# Shaping a minibinder against a Pseudomonas HEAT repeat protein

The starting design was a 65-residue minibinder with three helices, and it had no well-defined position on its target, a HEAT repeat domain-containing protein from Pseudomonas. Nothing was measured at the bench: all structures and effects on binding are computed predictions.

Target sequence: MSMYSRFDVCISRYADDEVPTDYWSDVEVVNASGILEEFSDTDWSELLAAVNGKSEFWILRMCESMGSVADERALAVLLDLMFHESETVRYAALDAIRSMTSSGVEAGKCFALIASAIERAKQENNQAGRVSVLNLEHLLTSR

Starting binder sequence: MSAESRSVFERLADEYRAAGRDPEEIRRVFRRFGLEPPEDNEESRREAERILHRAKLFARRELRR

Folding the sequences together gives this model.
């Protein structure tokens, strides 16, 4: 079984609802991240080809698993999702990108895009966007 | 280590756990963090659950760093 297929199986168990069980947040998100860290170029190509056919809930779990993965290919997926039609997906992608940049992933090229997404979240002025701003402000003050 | 070294989201996650499923405690937690507390309807409760999930995930990710 390919690492992409292992990832798909793991994510799919927790893609039934927008809010997963606590077992995802406590345990299985780390397993999903570990699988991503073993992706070959072929596995990343399979993910990229498949993501547009996945449910919103699957995409949310994927975003949540990427925040601790120091890989530019994960960053590329997340940057693309910042333009997703669903604000829930956009905010999940933003949360993950924030975690990646605070973990030392190269931020120079993507800093302007991250700042733009922050500004969009402020302009939308809804509770989901406010959570993203709170997350961002913490990271800025911890530096 | 001082209590102020903890992130806003770590504190939110801790208070959420302490509130359990008590609606009044959940509303107090939301107010403390400048968020609109959930109203007694399905849409509002689901929005609150989404927000608390994101805060919990952020807090655990920071602990694993």

Each design was made from, and compared with, the best one so far, called the parent. All mutations were in the binder.

## 1. Positions 33 and 53

Phe33 to Tyr in helix 2, with His53 to Tyr in helix 3, was predicted to impair binding. Neither this design nor its parent could be placed reliably on the target, so no contacts explained the decline. The starting design remained the parent.

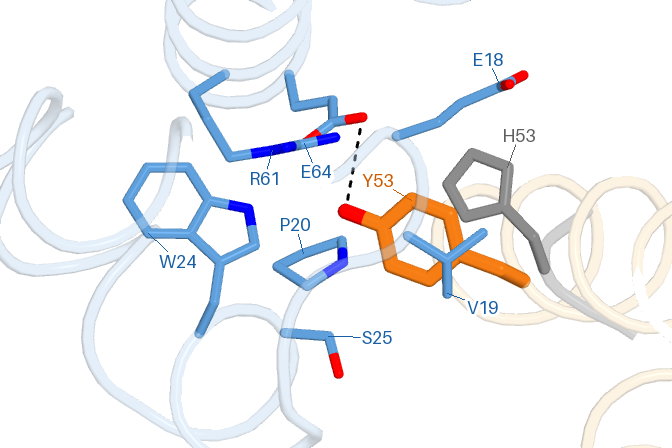
His53 to Tyr, with the old binder overlaid on the new pose, the old side chain gray, the new one orange, and target residues including Val19, Trp24 and Glu64 blue. These views use one predicted model apiece and draw its polar contacts as dashes; some don't hold up in repeat predictions, and the text doesn't count them.

## 2. Positions 49 and 56

The predicted effect of Glu49 to Pro and Lys56 to Leu was negative. The binder's placement stayed uncertain. Proline lacks the backbone NH that helical hydrogen bonding requires and may have disturbed helix 3, although its effect was not separated from that of leucine.

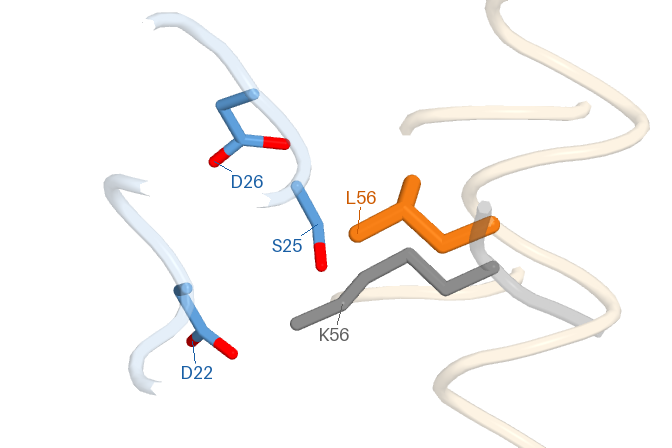
Lys56 to Leu, with target Asp22, Ser25 and Asp26.

## 3. Positions 33 and 65

Phe33 to Tyr, paired with Arg65 to Lys at the C terminus, was expected to hurt. Both mutations were conservative, and again there was no dependable interface to interpret.

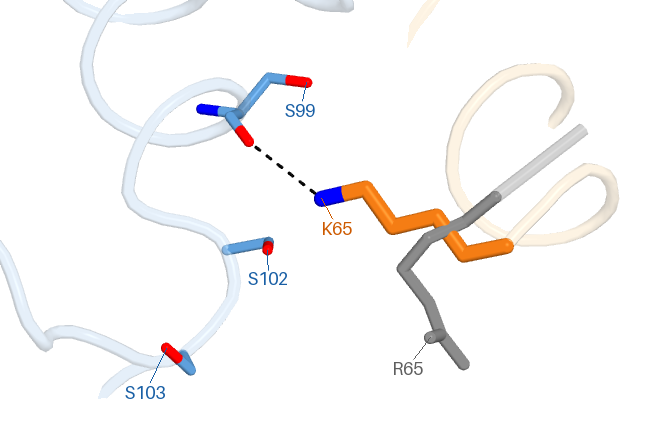
Arg65 to Lys, with target Ser99, Ser102 and Ser103.

## 4. Positions 33, 50 and 53

Together, Phe33 to Tyr, Arg50 to Tyr and His53 to Tyr were predicted to improve binding greatly. The binder now took up a defined position, with helix 3 lying against the target. Tyr50 rested on target Glu18, Val19 and Thr88. Tyr53 lay against target Val19, Pro20 and Glu64 and hydrogen-bonded to Trp24 and Glu64, whereas Tyr33 only grazed target Leu134.

Tyrosine offers a broad ring and a polar hydroxyl, a plausible match for this mixed nonpolar and acidic patch. Only Tyr50 distinguished this design from design 1, so it was decisive in this background, though it may have needed the other tyrosines. This design became the parent.

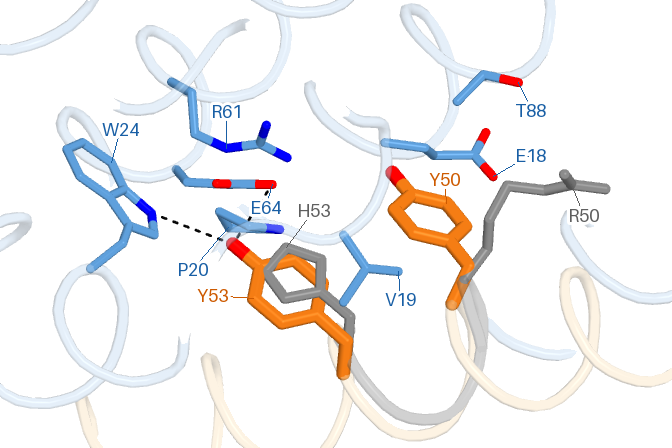
His53 to Tyr and Arg50 to Tyr, with target residues including Glu18, Val19, Trp24, Glu64 and Thr88.

## 5. Positions 49 and 50

Glu49 to Arg and Tyr50 to Arg were predicted to be strongly deleterious as a pair. Both original residues had touched target Val19, and after the change the binder had no settled position. Loss of the Tyr50 ring was the likely cause, given design 4, but the charge reversal may have contributed.

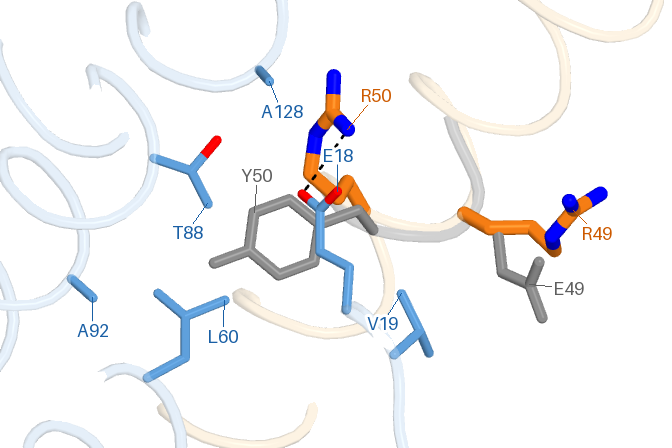
Tyr50 to Arg and Glu49 to Arg, with target residues including Glu18, Val19 and Thr88.

## 6. Positions 50 and 51

Combining Tyr50 to Gln with Ile51 to His had a large negative predicted effect. In the parent, Ile51 had leaned on target Gln127 and Val131, while Tyr50 covered the target's Val19 patch. With more polar side chains at both positions, the complex became uncertain. Glutamine, like arginine, was probably a poor substitute for an aromatic face.

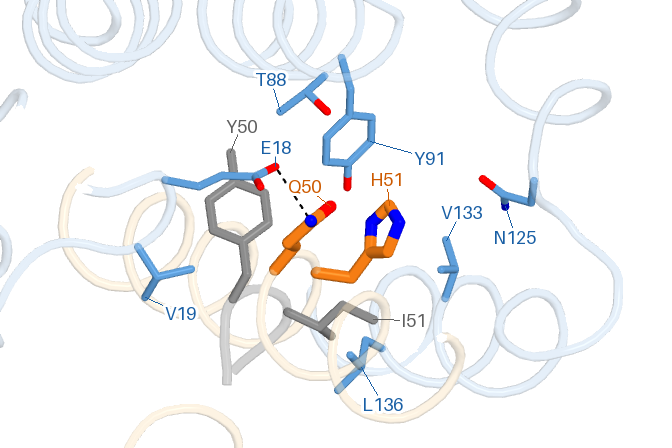
Tyr50 to Gln and Ile51 to His, with target residues including Glu18, Val19, Thr88 and Tyr91.

## 7. Positions 58 and 65

Phe58 to Trp with Arg65 to Thr was predicted to impair binding. On helix 3, Phe58 had sat against target Arg98, Ser99 and Asn135. The larger indole kept target Ser99 but otherwise shifted to Glu64, Gly67, Asp95 and Ala96.

Arg65 had hydrogen-bonded to the backbone of target Gly67 and Ser99 and touched Ser103, whereas the short threonine made no lasting contact. Lost reach may have outweighed the gains, which included a salt bridge from binder Glu62 to target Arg98.

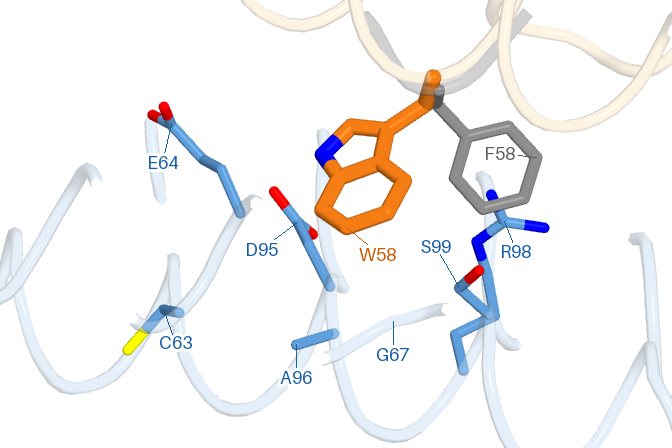
Phe58 to Trp, with target residues including Glu64, Asp95, Arg98 and Ser99.

## 8. Positions 8 and 58

Val8 to Ile and Phe58 to Met together were expected to hurt severely. In helix 1, isoleucine retained valine's contact with target Leu134 and added Asn135, including a backbone hydrogen bond. Methionine, however, only brushed the target surface around Arg98 and Ser99 that the ring had covered. A flexible chain may have filled this site less well than a flat ring.

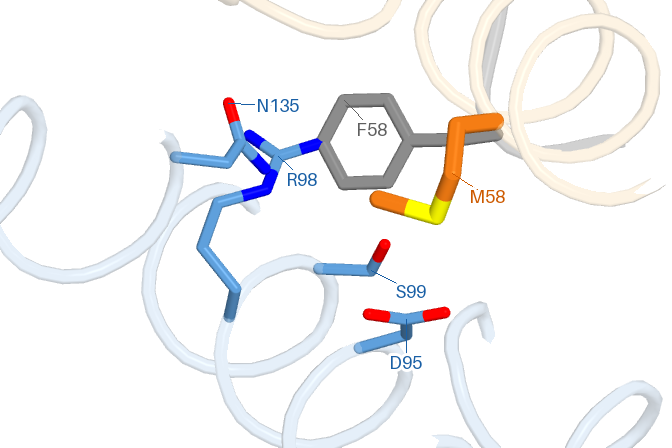
Phe58 to Met, with target Asp95, Arg98, Ser99 and Asn135.

## 9. Positions 57, 58 and 62

The combination of Leu57 to Phe, Phe58 to Tyr and Glu62 to Arg was predicted to be neutral. Phe57 met target Ser25, Val29 and Glu64, as leucine had, and Tyr58 settled against target Asp95, Ala96 and Ser99. Arg62 gave up glutamate's marginal contacts with target Ser99 and Ser102. Another ring of similar size thus seemed tolerable at position 58, but design 4 remained the parent.

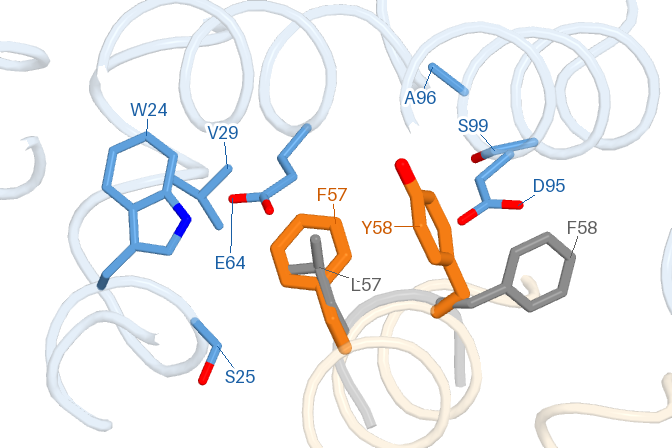
Phe58 to Tyr and Leu57 to Phe, with target residues including Ser25, Val29, Glu64, Asp95 and Ser99.

## 10. Positions 36 and 65

For Glu36 to Asp with Arg65 to Lys, the predicted effect was positive. In the loop before helix 3, Asp36 kept the backbone hydrogen bond to target Gln127, nestled against that residue and added a salt bridge to target Arg130. Lys65 retained the bond to the backbone of target Ser99 and traded the one to Gly67 for bonds to Ser102 and Ser103. Binder Glu62 also gained hydrogen bonds to target Ser99 and Ser102.

Both mutations preserved charge, which suggested a better geometric fit, though their shares could not be separated. Lys65 had not rescued design 3, perhaps because there was no defined interface to refine. Both mutations were carried forward.

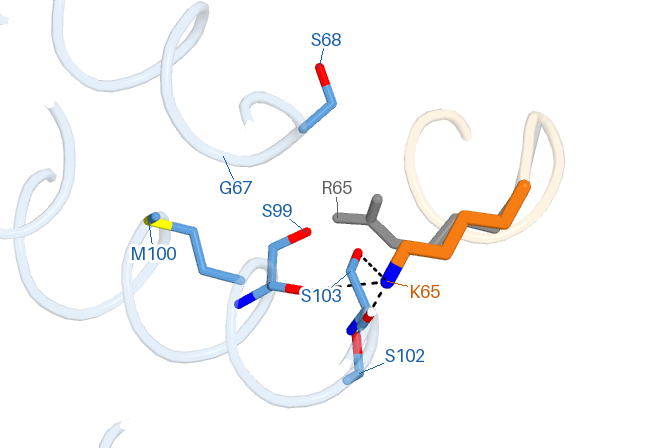
Arg65 to Lys, with target residues including Gly67, Ser99, Ser102 and Ser103.

## 11. Positions 9, 53 and 56

Phe9 to Tyr, Tyr53 to Lys and Lys56 to Ala were jointly predicted to impair binding greatly. In the parent, Phe9 had contacted target Asp95, Val131 and Asn135, Tyr53 had hydrogen-bonded to target Trp24 and Glu64, and Lys56 had formed a salt bridge with target Asp22. The new design could not be positioned reliably, and no single mutation could be blamed.

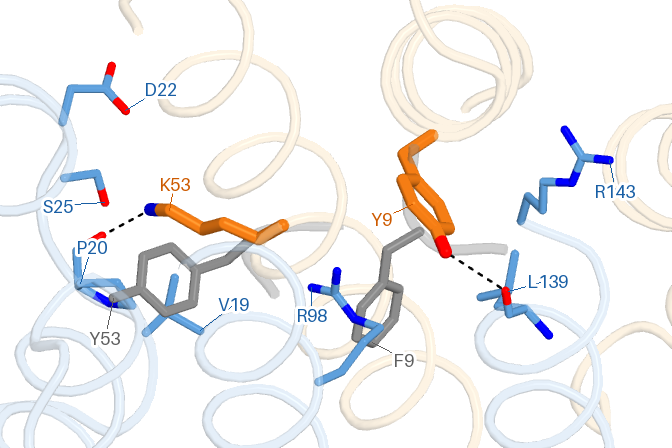
Tyr53 to Lys and Phe9 to Tyr, with target residues including Val19, Pro20, Asp22 and Arg98.

## 12. Positions 36 and 62

Asp36 to Glu plus Glu62 to Gln was predicted to be highly deleterious. Glu36 held the backbone bond to target Gln127 but lost the salt bridge to Arg130, suggesting that one extra methylene misplaced the carboxylate. Neutral Gln62 lost glutamate's hydrogen bonds to target Ser99 and Ser102 and merely skimmed the surface. Either loss could have mattered.

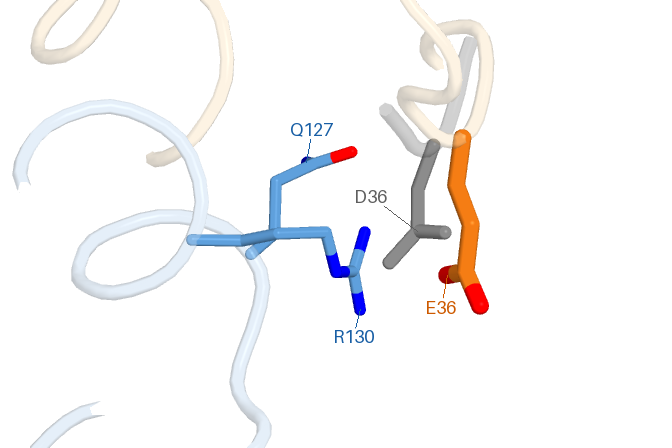
Asp36 to Glu, with target Gln127 and Arg130.

## 13. Positions 47 and 57

Glu47 to Gln with Leu57 to Val, both in helix 3, was expected to help. Gln47 preserved the hydrogen bond to target Gln127, while Val57 kept target Glu64 but no longer reached Ser25 or Val29. Binder Lys56 gained a salt bridge to target Asp26, and binder Glu62 lost its bond to target Ser99.

The smaller valine may have let the helix approach the target's acidic patch, but the contacts did not clearly explain the gain. This design became the parent.

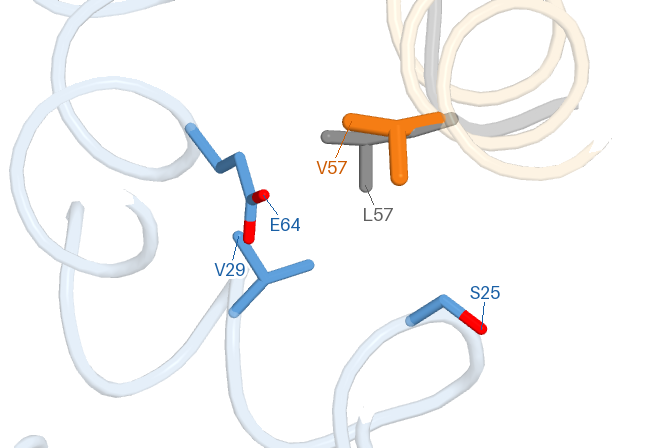
Leu57 to Val, with target Ser25, Val29 and Glu64.

## 14. Positions 47, 51 and 58

Gln47 to Glu, Ile51 to Val and Phe58 to Met had a strongly negative predicted effect. Glu47 lost the hydrogen bond to target Gln127, while Val51 kept its own contact with that residue and added target Val131. Met58 left target Arg98 and Ser99 for Asp95. Since earlier parents had carried Glu47, loss of the ring was the more plausible cause, though it was not isolated.

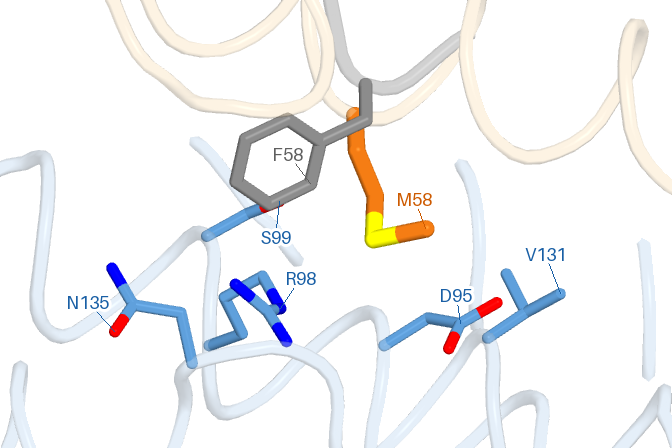
Phe58 to Met, with target residues including Asp95, Arg98, Ser99 and Val131.

## 15. Positions 8, 30 and 54

Val8 to Trp, Phe30 to Arg and Arg54 to Asn were expected to hurt badly in combination. The binder no longer had a clear placement. Val8 had touched target Leu134, and Phe30 had scarcely reached target Gln127. Arg54 had formed a salt bridge with target Asp95 and hydrogen bonds to Ser132 and the Ala128 backbone. Short, neutral asparagine probably could not reproduce this network, although the other mutations may also have disturbed the fit or fold.

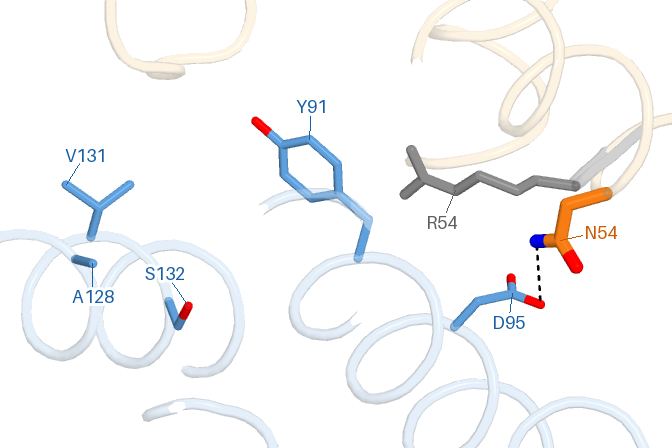
Arg54 to Asn, with target residues including Asp95, Ala128 and Ser132.

## 16. Positions 49 and 58

Glu49 to Arg with Phe58 to Met was predicted to impair binding sharply. Arg49 kept only a trace of glutamate's contact with target Val19. Met58 again exchanged target Arg98 and Ser99 for Asp95, and binder Phe9 lost target Asn135. Methionine had now fared poorly alongside different mutations, strengthening the inference that position 58 favored a ring.

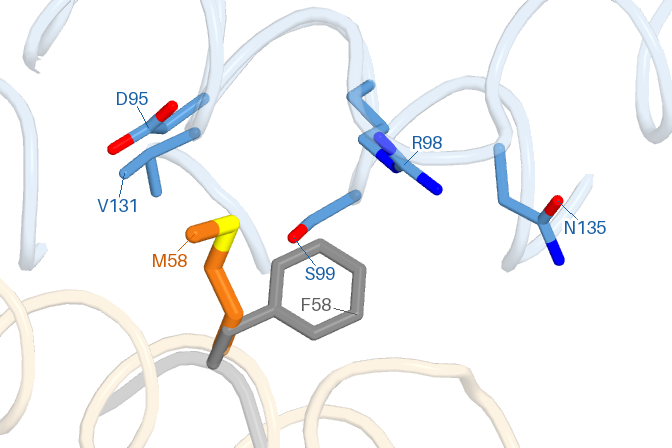
Phe58 to Met, with target residues including Asp95, Arg98, Ser99 and Asn135.

## 17. Positions 51, 54 and 65

Ile51 to Ala, Arg54 to Ala and Lys65 to Arg together were predicted to be severely deleterious. No reliable complex remained to support the parent's contacts, from Ile51 to target Gln127, Arg54 to target Asp95 and Lys65 to the target's serines. Arg65 had been compatible with a defined interface in design 4, so the two truncations to alanine were the likelier cause.

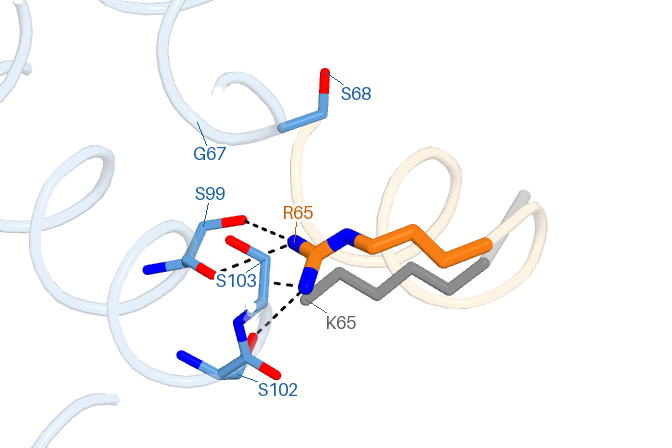
Lys65 to Arg, with target residues including Ser99, Ser102 and Ser103.

## What the target favored

Design 13 was the best overall and was predicted to bind far better than the start. It carried Tyr33, Asp36, Gln47, Tyr50, Tyr53, Val57 and Lys65.

Final binder sequence: MSAESRSVFERLADEYRAAGRDPEEIRRVFRRYGLDPPEDNEESRRQAEYILYRAKVFARRELRK

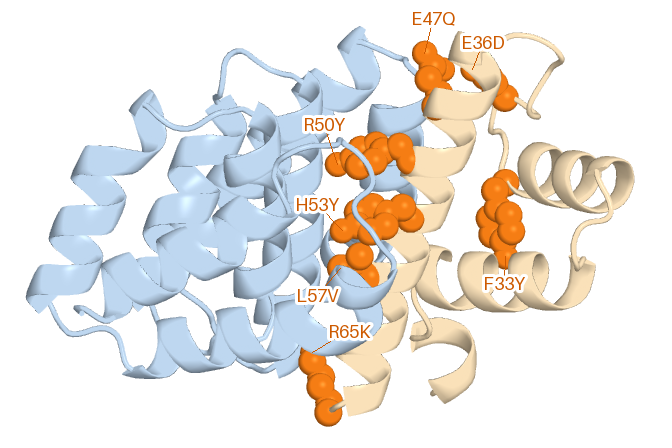
The final complex, with the target pale blue, the binder pale orange and side chains that differ from the start as orange spheres.

The predictions favored an interface carried by binder helix 3. Tyr50, the best-supported choice, and Tyr53 supplied rings around target Val19, with Tyr53 also hydrogen-bonding to target Trp24 and Glu64. Arg54 offered a long cation to target Asp95, and position 58 suited phenylalanine, or possibly tyrosine, beside target Ser99. Binder Phe9 and Ile51 added nonpolar contact.

Around this core, the favored pattern was a short acid at position 36 for target Arg130, basic Lys56 and Arg60 for the target's Asp22 and Asp26 patch, and Glu62 and Lys65 for the target's serines. Neutral Gln47 and compact Val57 were favored as a pair.

The predictions argued against replacing either central tyrosine with a flexible polar residue, shortening Arg54, or placing methionine at 58 or arginine at 49. Because these mutations always came with others, each caution remains an inference.